The starting design is an 89-residue minibinder modelled against a flavodoxin-like domain-containing protein from Lactobacillaceae. The structures and outcomes described here are computed predictions, plausible but not verified by measurement.

Target sequence: MKKTLVIYFSLSGTTKAAAESIQENTNADIVRIEPVEPYPEGYSNYSKVGMQQMEAHADVPMKTKIPDLNQYDLIFIGYPTWGGQVPRIFNSLFAENDFSGKRVLPFSTSVSTPFEDTLPSFKEAAGGGVKIVGGFRYRDEAQVQRLLKDNKSSSSFLGLE

Starting design: MKEIYKKYGGLSLKEVIKEIDKILEPYPEETKKLRKVIKKAKNANELADLFMEQAQELVKIAHKKGDEKFLKDLEIAANIVRIFLMAEQ

Predicted starting complex, target first:
Amino acid sequence: MKKTLVIYFSLSGTTKAAAESIQENTNADIVRIEPVEPYPEGYSNYSKVGMQQMEAHADVPMKTKIPDLNQYDLIFIGYPTWGGQVPRIFNSLFAENDFSGKRVLPFSTSVSTPFEDTLPSFKEAAGGGVKIVGGFRYRDEAQVQRLLKDNKSSSSFLGLE
Amino acid sequence: MKEIYKKYGGLSLKEVIKEIDKILEPYPEETKKLRKVIKKAKNANELADLFMEQAQELVKIAHKKGDEKFLKDLEIAANIVRIFLMAEQ
């Protein structure tokens, strides 16, 4: 039986907390991804860099080596919402690693921006060969528990339909 | 969006702080400290750092309460801060 993986990017800790909530409720392996060029310290500084990257449609090289994907069949991918979109580091994640045959479930964090706003940029980053099997905006741990309970009690997919 | 940058990117620091205060005024107990603290900001960088420092806990509380209106207003204020920050580069 293959395992579950949580991959996430986080600067402020909000997405880290969401990823940890999922990991705790799924017993998944968890990995945080980082760019080659680290973001500067302080909200004003990294917010400017992040916004510039999104505006420029930048290439953001990834430093992190992720585990061998052959041991997983479900991969949660978590990100903060930047300009209604997925951060550019995820383009490098998908370019450098083969997610073929894996069920990928994105989750976003935001103050209020809905997950659906991020889906076009996530699909662009993932490419046509990645099986995106749902997605949600993380709100709290109770939401995660409900999502997982609903999947255990039905033959439908993980809580999105 | 370019039009959002036009509207808020041309405002002075005092005008931006006034807009944030107006948006958050309906939440007087929750935002009293945030609204007081941001008035101390002397530039766009300081405004952004002070706002985020105060807002993080408010967002957590609002999520737990399911206060969607407060969350939307907090996000509008955060977006104004970010637009102003980019305009002052």

The binder lays its fourth and fifth helices across two patches of the target. At the helical patch, binder N45, A48, D49 and M52 meet target Y43, S44 and K48, while binder R82, L85, M86 and Q89 extend the contact to target M51 and Q52. At the loop patch, binder V59, H63, L71 and E75 gather around target V111, S112 and T113, and binder E68 forms a salt bridge with target R139.

All changes are to the binder, and each design is compared with the working design, the best so far.

Do N45Q and M86I leave the predicted affinity intact?

Result: No, it drops sharply, and the binder has no reliable placement. Binder N45 rests against target S44 and hydrogen-bonds to K48, while binder M86 lies along target K48, M51 and Q52. Glutamine lengthens the first side chain, and isoleucine makes the second shorter and branched. Either could spoil the fit, and neither is kept.

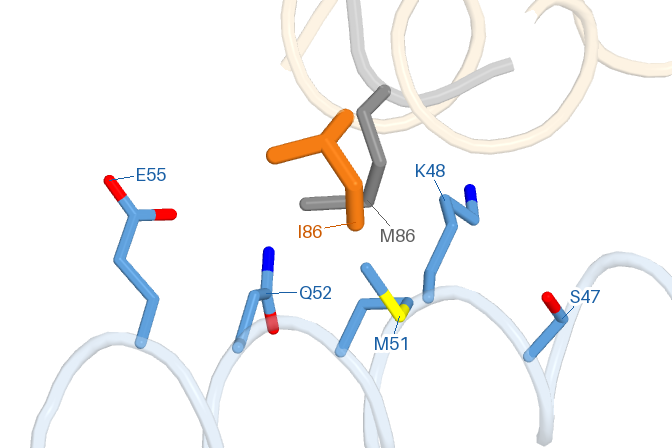
M86I beside target K48, M51 and Q52, with the old side chain gray, the new one orange and target residues blue. Each close-up shows one of several predicted models, with close polar atoms joined by dashes; some don't hold up in repeat predictions, and the text doesn't count them.

Is the variant with Y5K and H63N predicted to be the better binder?

Result: Yes, it is predicted better. Position 5, in the first helix, has no lasting target contact either way. Binder H63 hydrogen-bonds to the backbone of target V111, whereas N63 bonds to target R137 and leans against R139. Binder L71 and E75 give up some packing at target V111 to T113. An amide oxygen is a good acceptor for arginine, which may explain the gain, though Y5K could contribute. Both changes enter the working design.

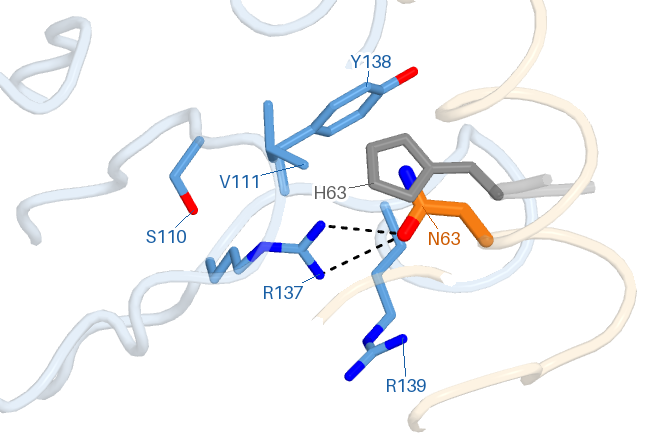
H63N near target V111, R137 and R139.

Are M1K, E75D and L85I together predicted to be affinity-enhancing, affinity-reducing or affinity-neutral?

Result: Affinity-neutral, by prediction. Position 1 loses only a fleeting touch with target M51. Binder E75 hydrogen-bonds to the side chains and backbone of target S112 and T113; the shorter aspartate keeps a bond to S112 and sits against V111 and S112. Isoleucine at 85 stays on target K48 and trades S44 for M51, while binder Q89 loses its bond to target Q52. Preserving the acid and the hydrophobe seems sufficient, but the working design stays as it is.

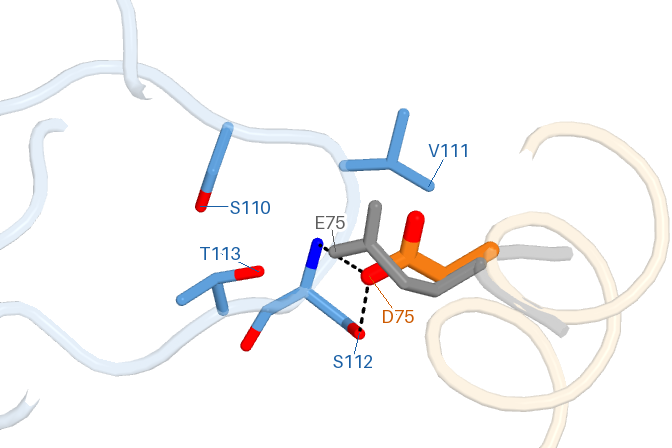
E75D beside target V111, S112 and T113.

Does the expected affinity survive R82V and I83L?

Result: No, it falls steeply. Binder R82 hydrogen-bonds to target Y43 and lies against M51, whereas valine only grazes Y43. Position 83 makes no stable contact before or after. Binder D49 gains a bond to the backbone of target Y43, but binder N63 loses its bond to target R137. Losing arginine's reach and polar tip is the likelier cause, although the changes are not tested separately. Both are discarded.

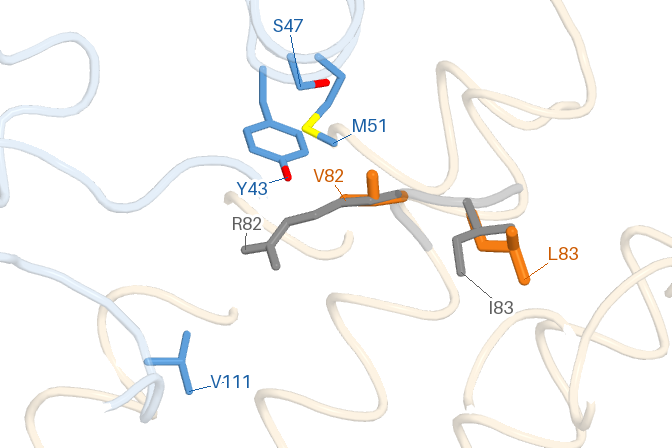
R82V and I83L with target Y43, S47, M51 and V111.

Would E68K, L74A and L85I be predicted to make a better binder?

Result: No, a far worse one, with no dependable binding arrangement. Lysine puts a positive charge where binder E68 pairs with the positive target R139, and alanine shrinks binder L74, which brushes target V111. L85I, beside target S44 and K48, has already appeared in a neutral design, so suspicion falls on the other changes, especially the charge reversal. None is retained.

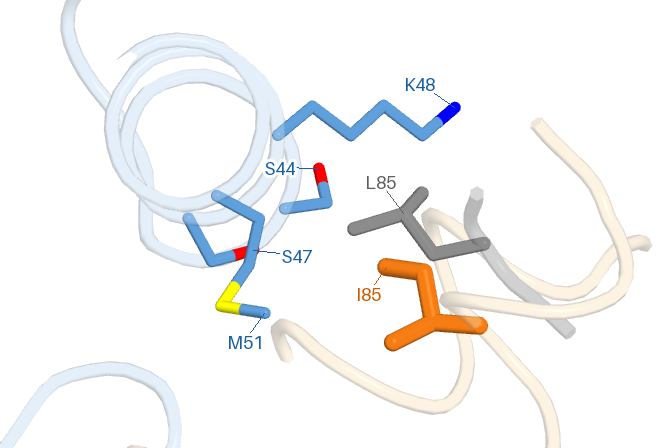
L85I near target S44, K48 and M51.

How does the prediction classify M52K with L71G: enhancing, reducing or neutral?

Result: Strongly affinity-reducing in the model, which cannot settle on a complex. Binder M52 nestles against target Y43, and lysine brings a charge to that hydrophobic contact. Binder L71 only skims target V111, S112, R137 and R139, but glycine removes its side chain and may loosen the fifth helix. The working design keeps M52 and L71.

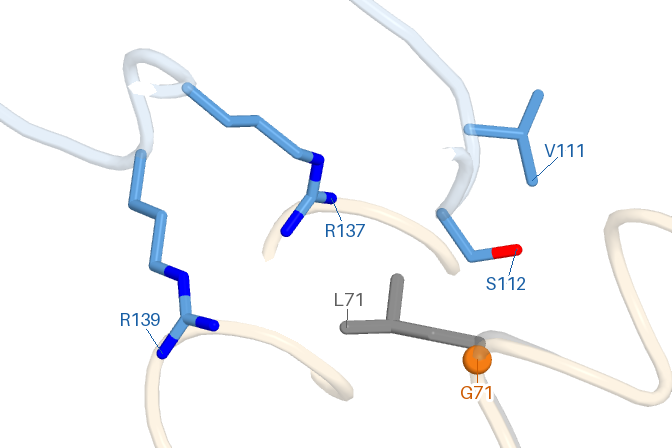
L71G near target V111, S112, R137 and R139.

Is the modelled affinity left intact by I4V, S12N and D67N?

Result: Yes, and it actually increases. None of these binder positions, one in the first helix and two in loops, holds a lasting target contact before or after. Elsewhere, binder Q56 gains a hydrogen bond to target S12, and binder L74 settles against target V111. The effect appears indirect, and the contacts do not reveal which change produces it. All three join the working design.

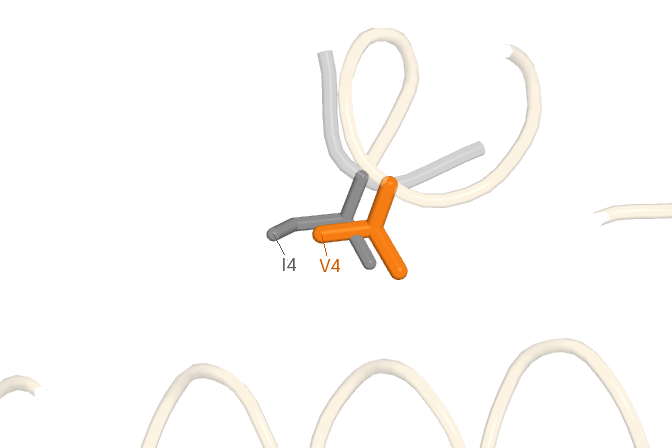
I4V, with no target residue close enough to be drawn.

Is the design carrying V59S and L85R expected to bind better?

Result: No, it is predicted far worse, and it sits differently on the target. Binder V59 presses against target V111, a contact that the small, polar serine does not maintain. Binder L85 lies against target S44 and K48, whereas arginine ends up against M51. Lost hydrophobic contact, or repulsion from target K48, could drive the move. Neither change is carried forward.

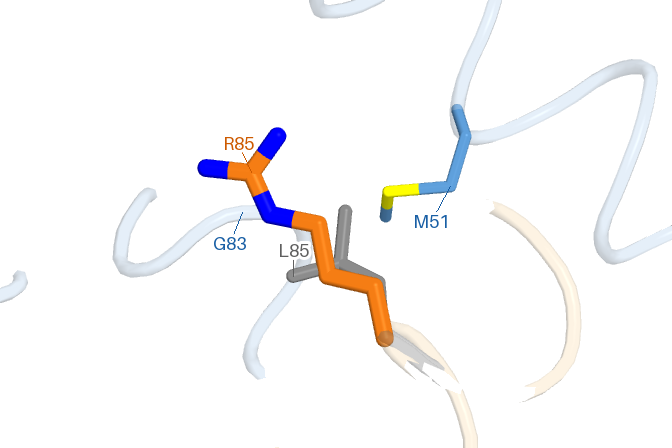
L85R with target M51 and G83, the old binder laid onto the new pose.

Which predicted category fits N45V, D49K and E68T: enhancing, reducing or neutral?

Result: Reducing, with a large fall in predicted affinity and no credible docking. Valine cannot reproduce the hydrogen bond from binder N45 to target K48. Lysine replaces binder D49, which bonds to both the backbone and side chain of target S44, and threonine lacks the charge that pairs binder E68 with target R139. With both patches disturbed, the cause cannot be narrowed down. The changes are set aside.

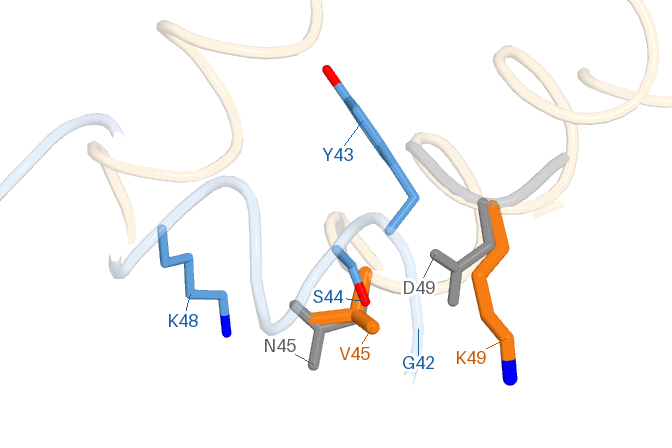
N45V and D49K near target Y43, S44 and K48, the variant laid onto the earlier design's pose.

Do E68F and L74I preserve the computed affinity?

Result: No, it drops greatly. Phenylalanine at 68 loses the salt bridge to target R139 and finds no regular partner, while isoleucine at 74 still meets target V111. Binder L71 regains contact with target V111, but binder D49, Q56 and N63 lose contacts with target S44, S12 and R139, respectively. The missing salt bridge is the more plausible cause. Both changes are dropped.

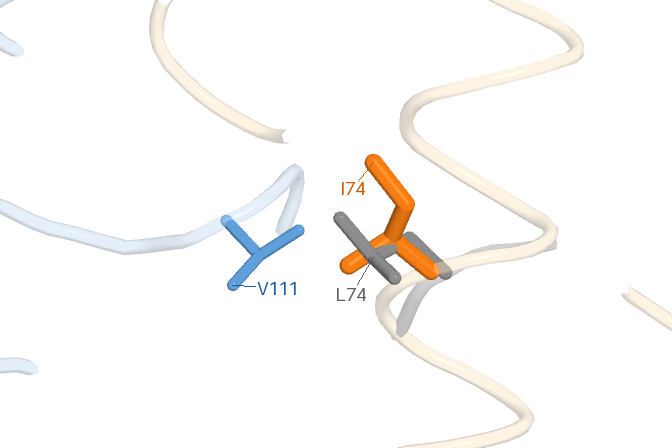
L74I beside target V111.

Is the E68M and L74K variant predicted to be the stronger binder?

Result: No, it is predicted much weaker, and its placement is uncertain. Methionine resembles glutamate in length but offers target R139 no negative charge. Lysine at 74 brings a charge to the spot where leucine meets hydrophobic target V111. Either mismatch could unsettle the loop patch, and neither change is adopted.

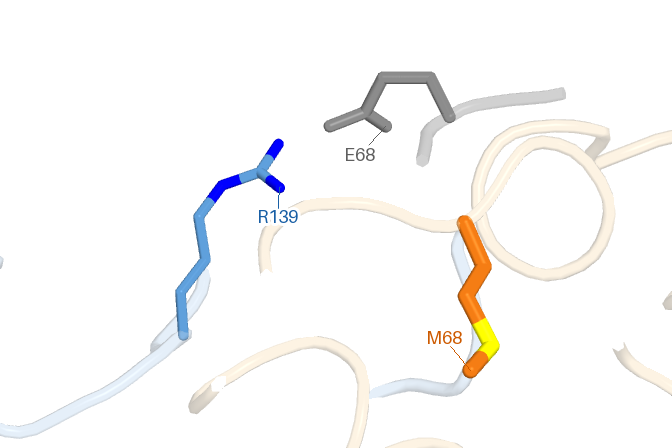
E68M near target R139, the variant laid onto the earlier design's pose.

Do N45S, N63Y and N79G count as enhancing, reducing or neutral for predicted affinity?

Result: Heavily reducing. Serine at 45 still bonds to target K48, but this position and binder A48 and D49 all stop resting against target S44. Binder Q56 also loses its bond to target S12. Tyrosine at 63 keeps asparagine's contacts, adding a bond to the backbone of target V111 and packing against R137. Position 79 has no persistent contact, though glycine may weaken its helix. Local gains apparently cannot offset the losses elsewhere, and the working design is unchanged.

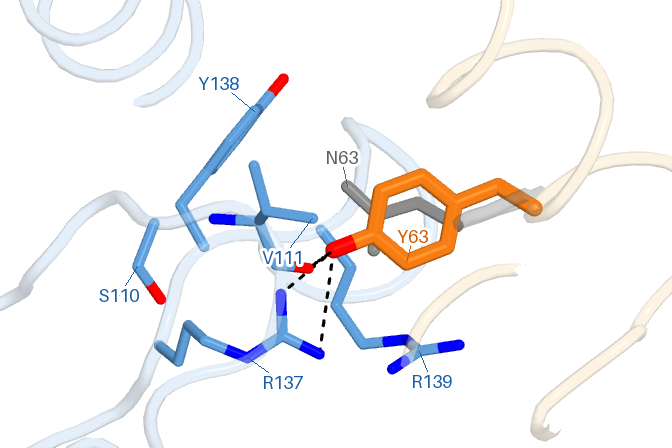
N63Y among target V111, R137 and R139.

Does the predicted affinity hold with D49S, N63S and E68Q?

Result: No, it plunges, leaving no trustworthy model of the complex. The serines are shorter than binder D49 and N63, so they may fall short of target S44 and R137. Glutamine keeps the shape of binder E68 but cannot form a salt bridge with target R139. Staying polar is apparently not enough for this combination, which is not kept.

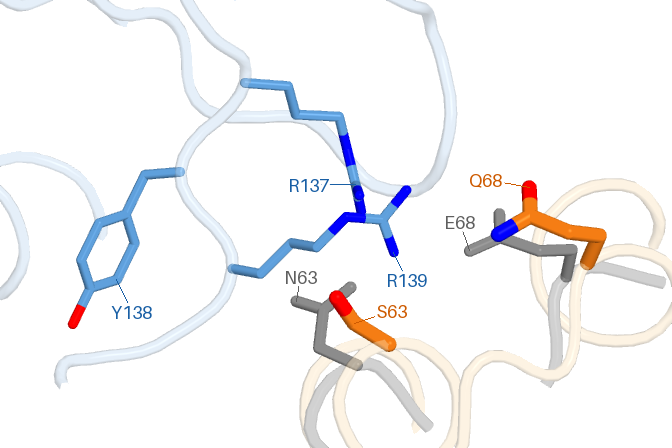
N63S and E68Q near target R137 and R139, the variant laid onto the earlier design's pose.

Are D49T, V59D and N63E predicted to improve the binder?

Result: No, it is predicted far worse and finds no well-defined seat. Threonine removes the carboxylate that binder D49 offers target S44, and aspartate at 59 places a charge against hydrophobic target V111. Glutamate at 63 might in principle suit target R137, but any benefit is hidden here. None of the changes is taken up.

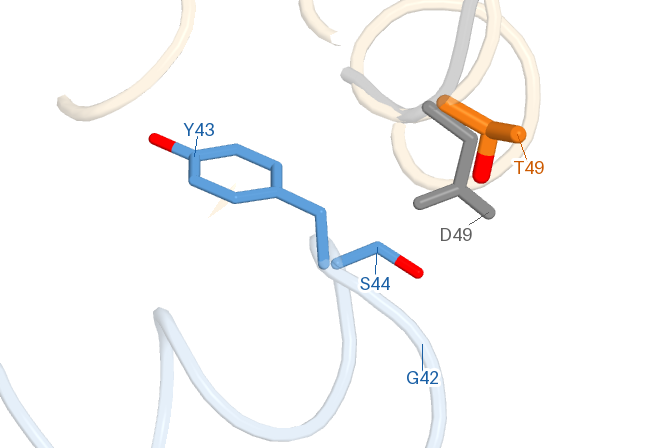
D49T near target G42, Y43 and S44, the variant laid onto the earlier design's pose.

Where do M52L and Q89E fall in the prediction: enhancing, reducing or neutral?

Result: Sharply affinity-reducing in the model, with no convincing bound position. Leucine is hydrophobic like binder M52, but its branched shape may fit target Y43 poorly. Glutamate alters the terminal binder Q89, which hydrogen-bonds to target Q52. Both changes look mild, and the earlier contacts do not readily explain so large a loss. Neither is kept.

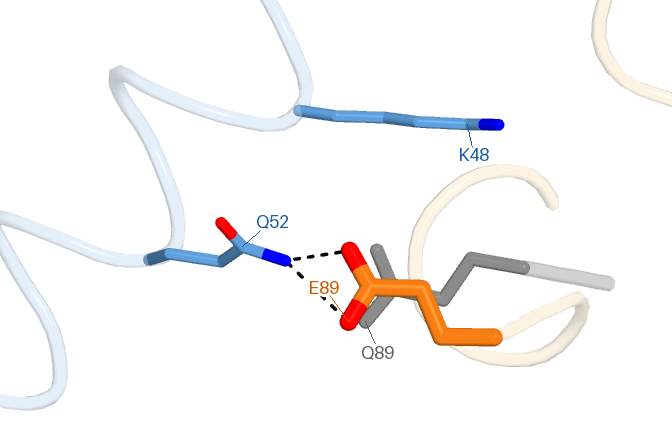
Q89E near target K48 and Q52.

The best design overall carries I4V, Y5K, S12N, H63N and D67N. It is predicted to bind far better than the start, with a confidently modelled interface.

Final design: MKEVKKKYGGLNLKEVIKEIDKILEPYPEETKKLRKVIKKAKNANELADLFMEQAQELVKIANKKGNEKFLKDLEIAANIVRIFLMAEQ

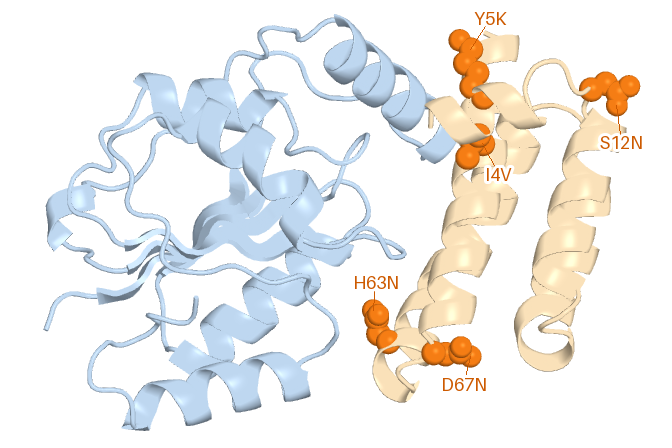
The final complex, with the target pale blue, the binder pale orange and side chains that differ from the start as orange spheres.

The predictions favor a binder that holds both patches at once, although every design combines changes, so individual preferences remain inferences. At the helical patch, they favor binder N45 and D49 as hydrogen-bond partners for target K48 and S44, with the small A48 alongside. Target Y43 appears suited to the flexible, hydrophobic binder M52 and the long, hydrogen-bonding R82. Binder L85 and M86 cover target K48, with isoleucine apparently tolerated at 85, and binder Q89 offers an amide to target Q52.

At the loop patch, the predictions favor hydrophobic binder V59 and L74 against target V111, an acid at 75 for target S112, and asparagine at 63 for target R137. Binder Q56 adds a bond to target S12. Glutamate at 68 looks especially worth keeping opposite target R139, since every design that replaces it fares far worse, as does every design that alters binder N45, D49, M52 or V59. The modelled outcomes argue against removing the acids at 49 and 68, bringing charge to the hydrophobic contacts with target Y43 and V111, shortening R82, or putting glycine into the fifth helix.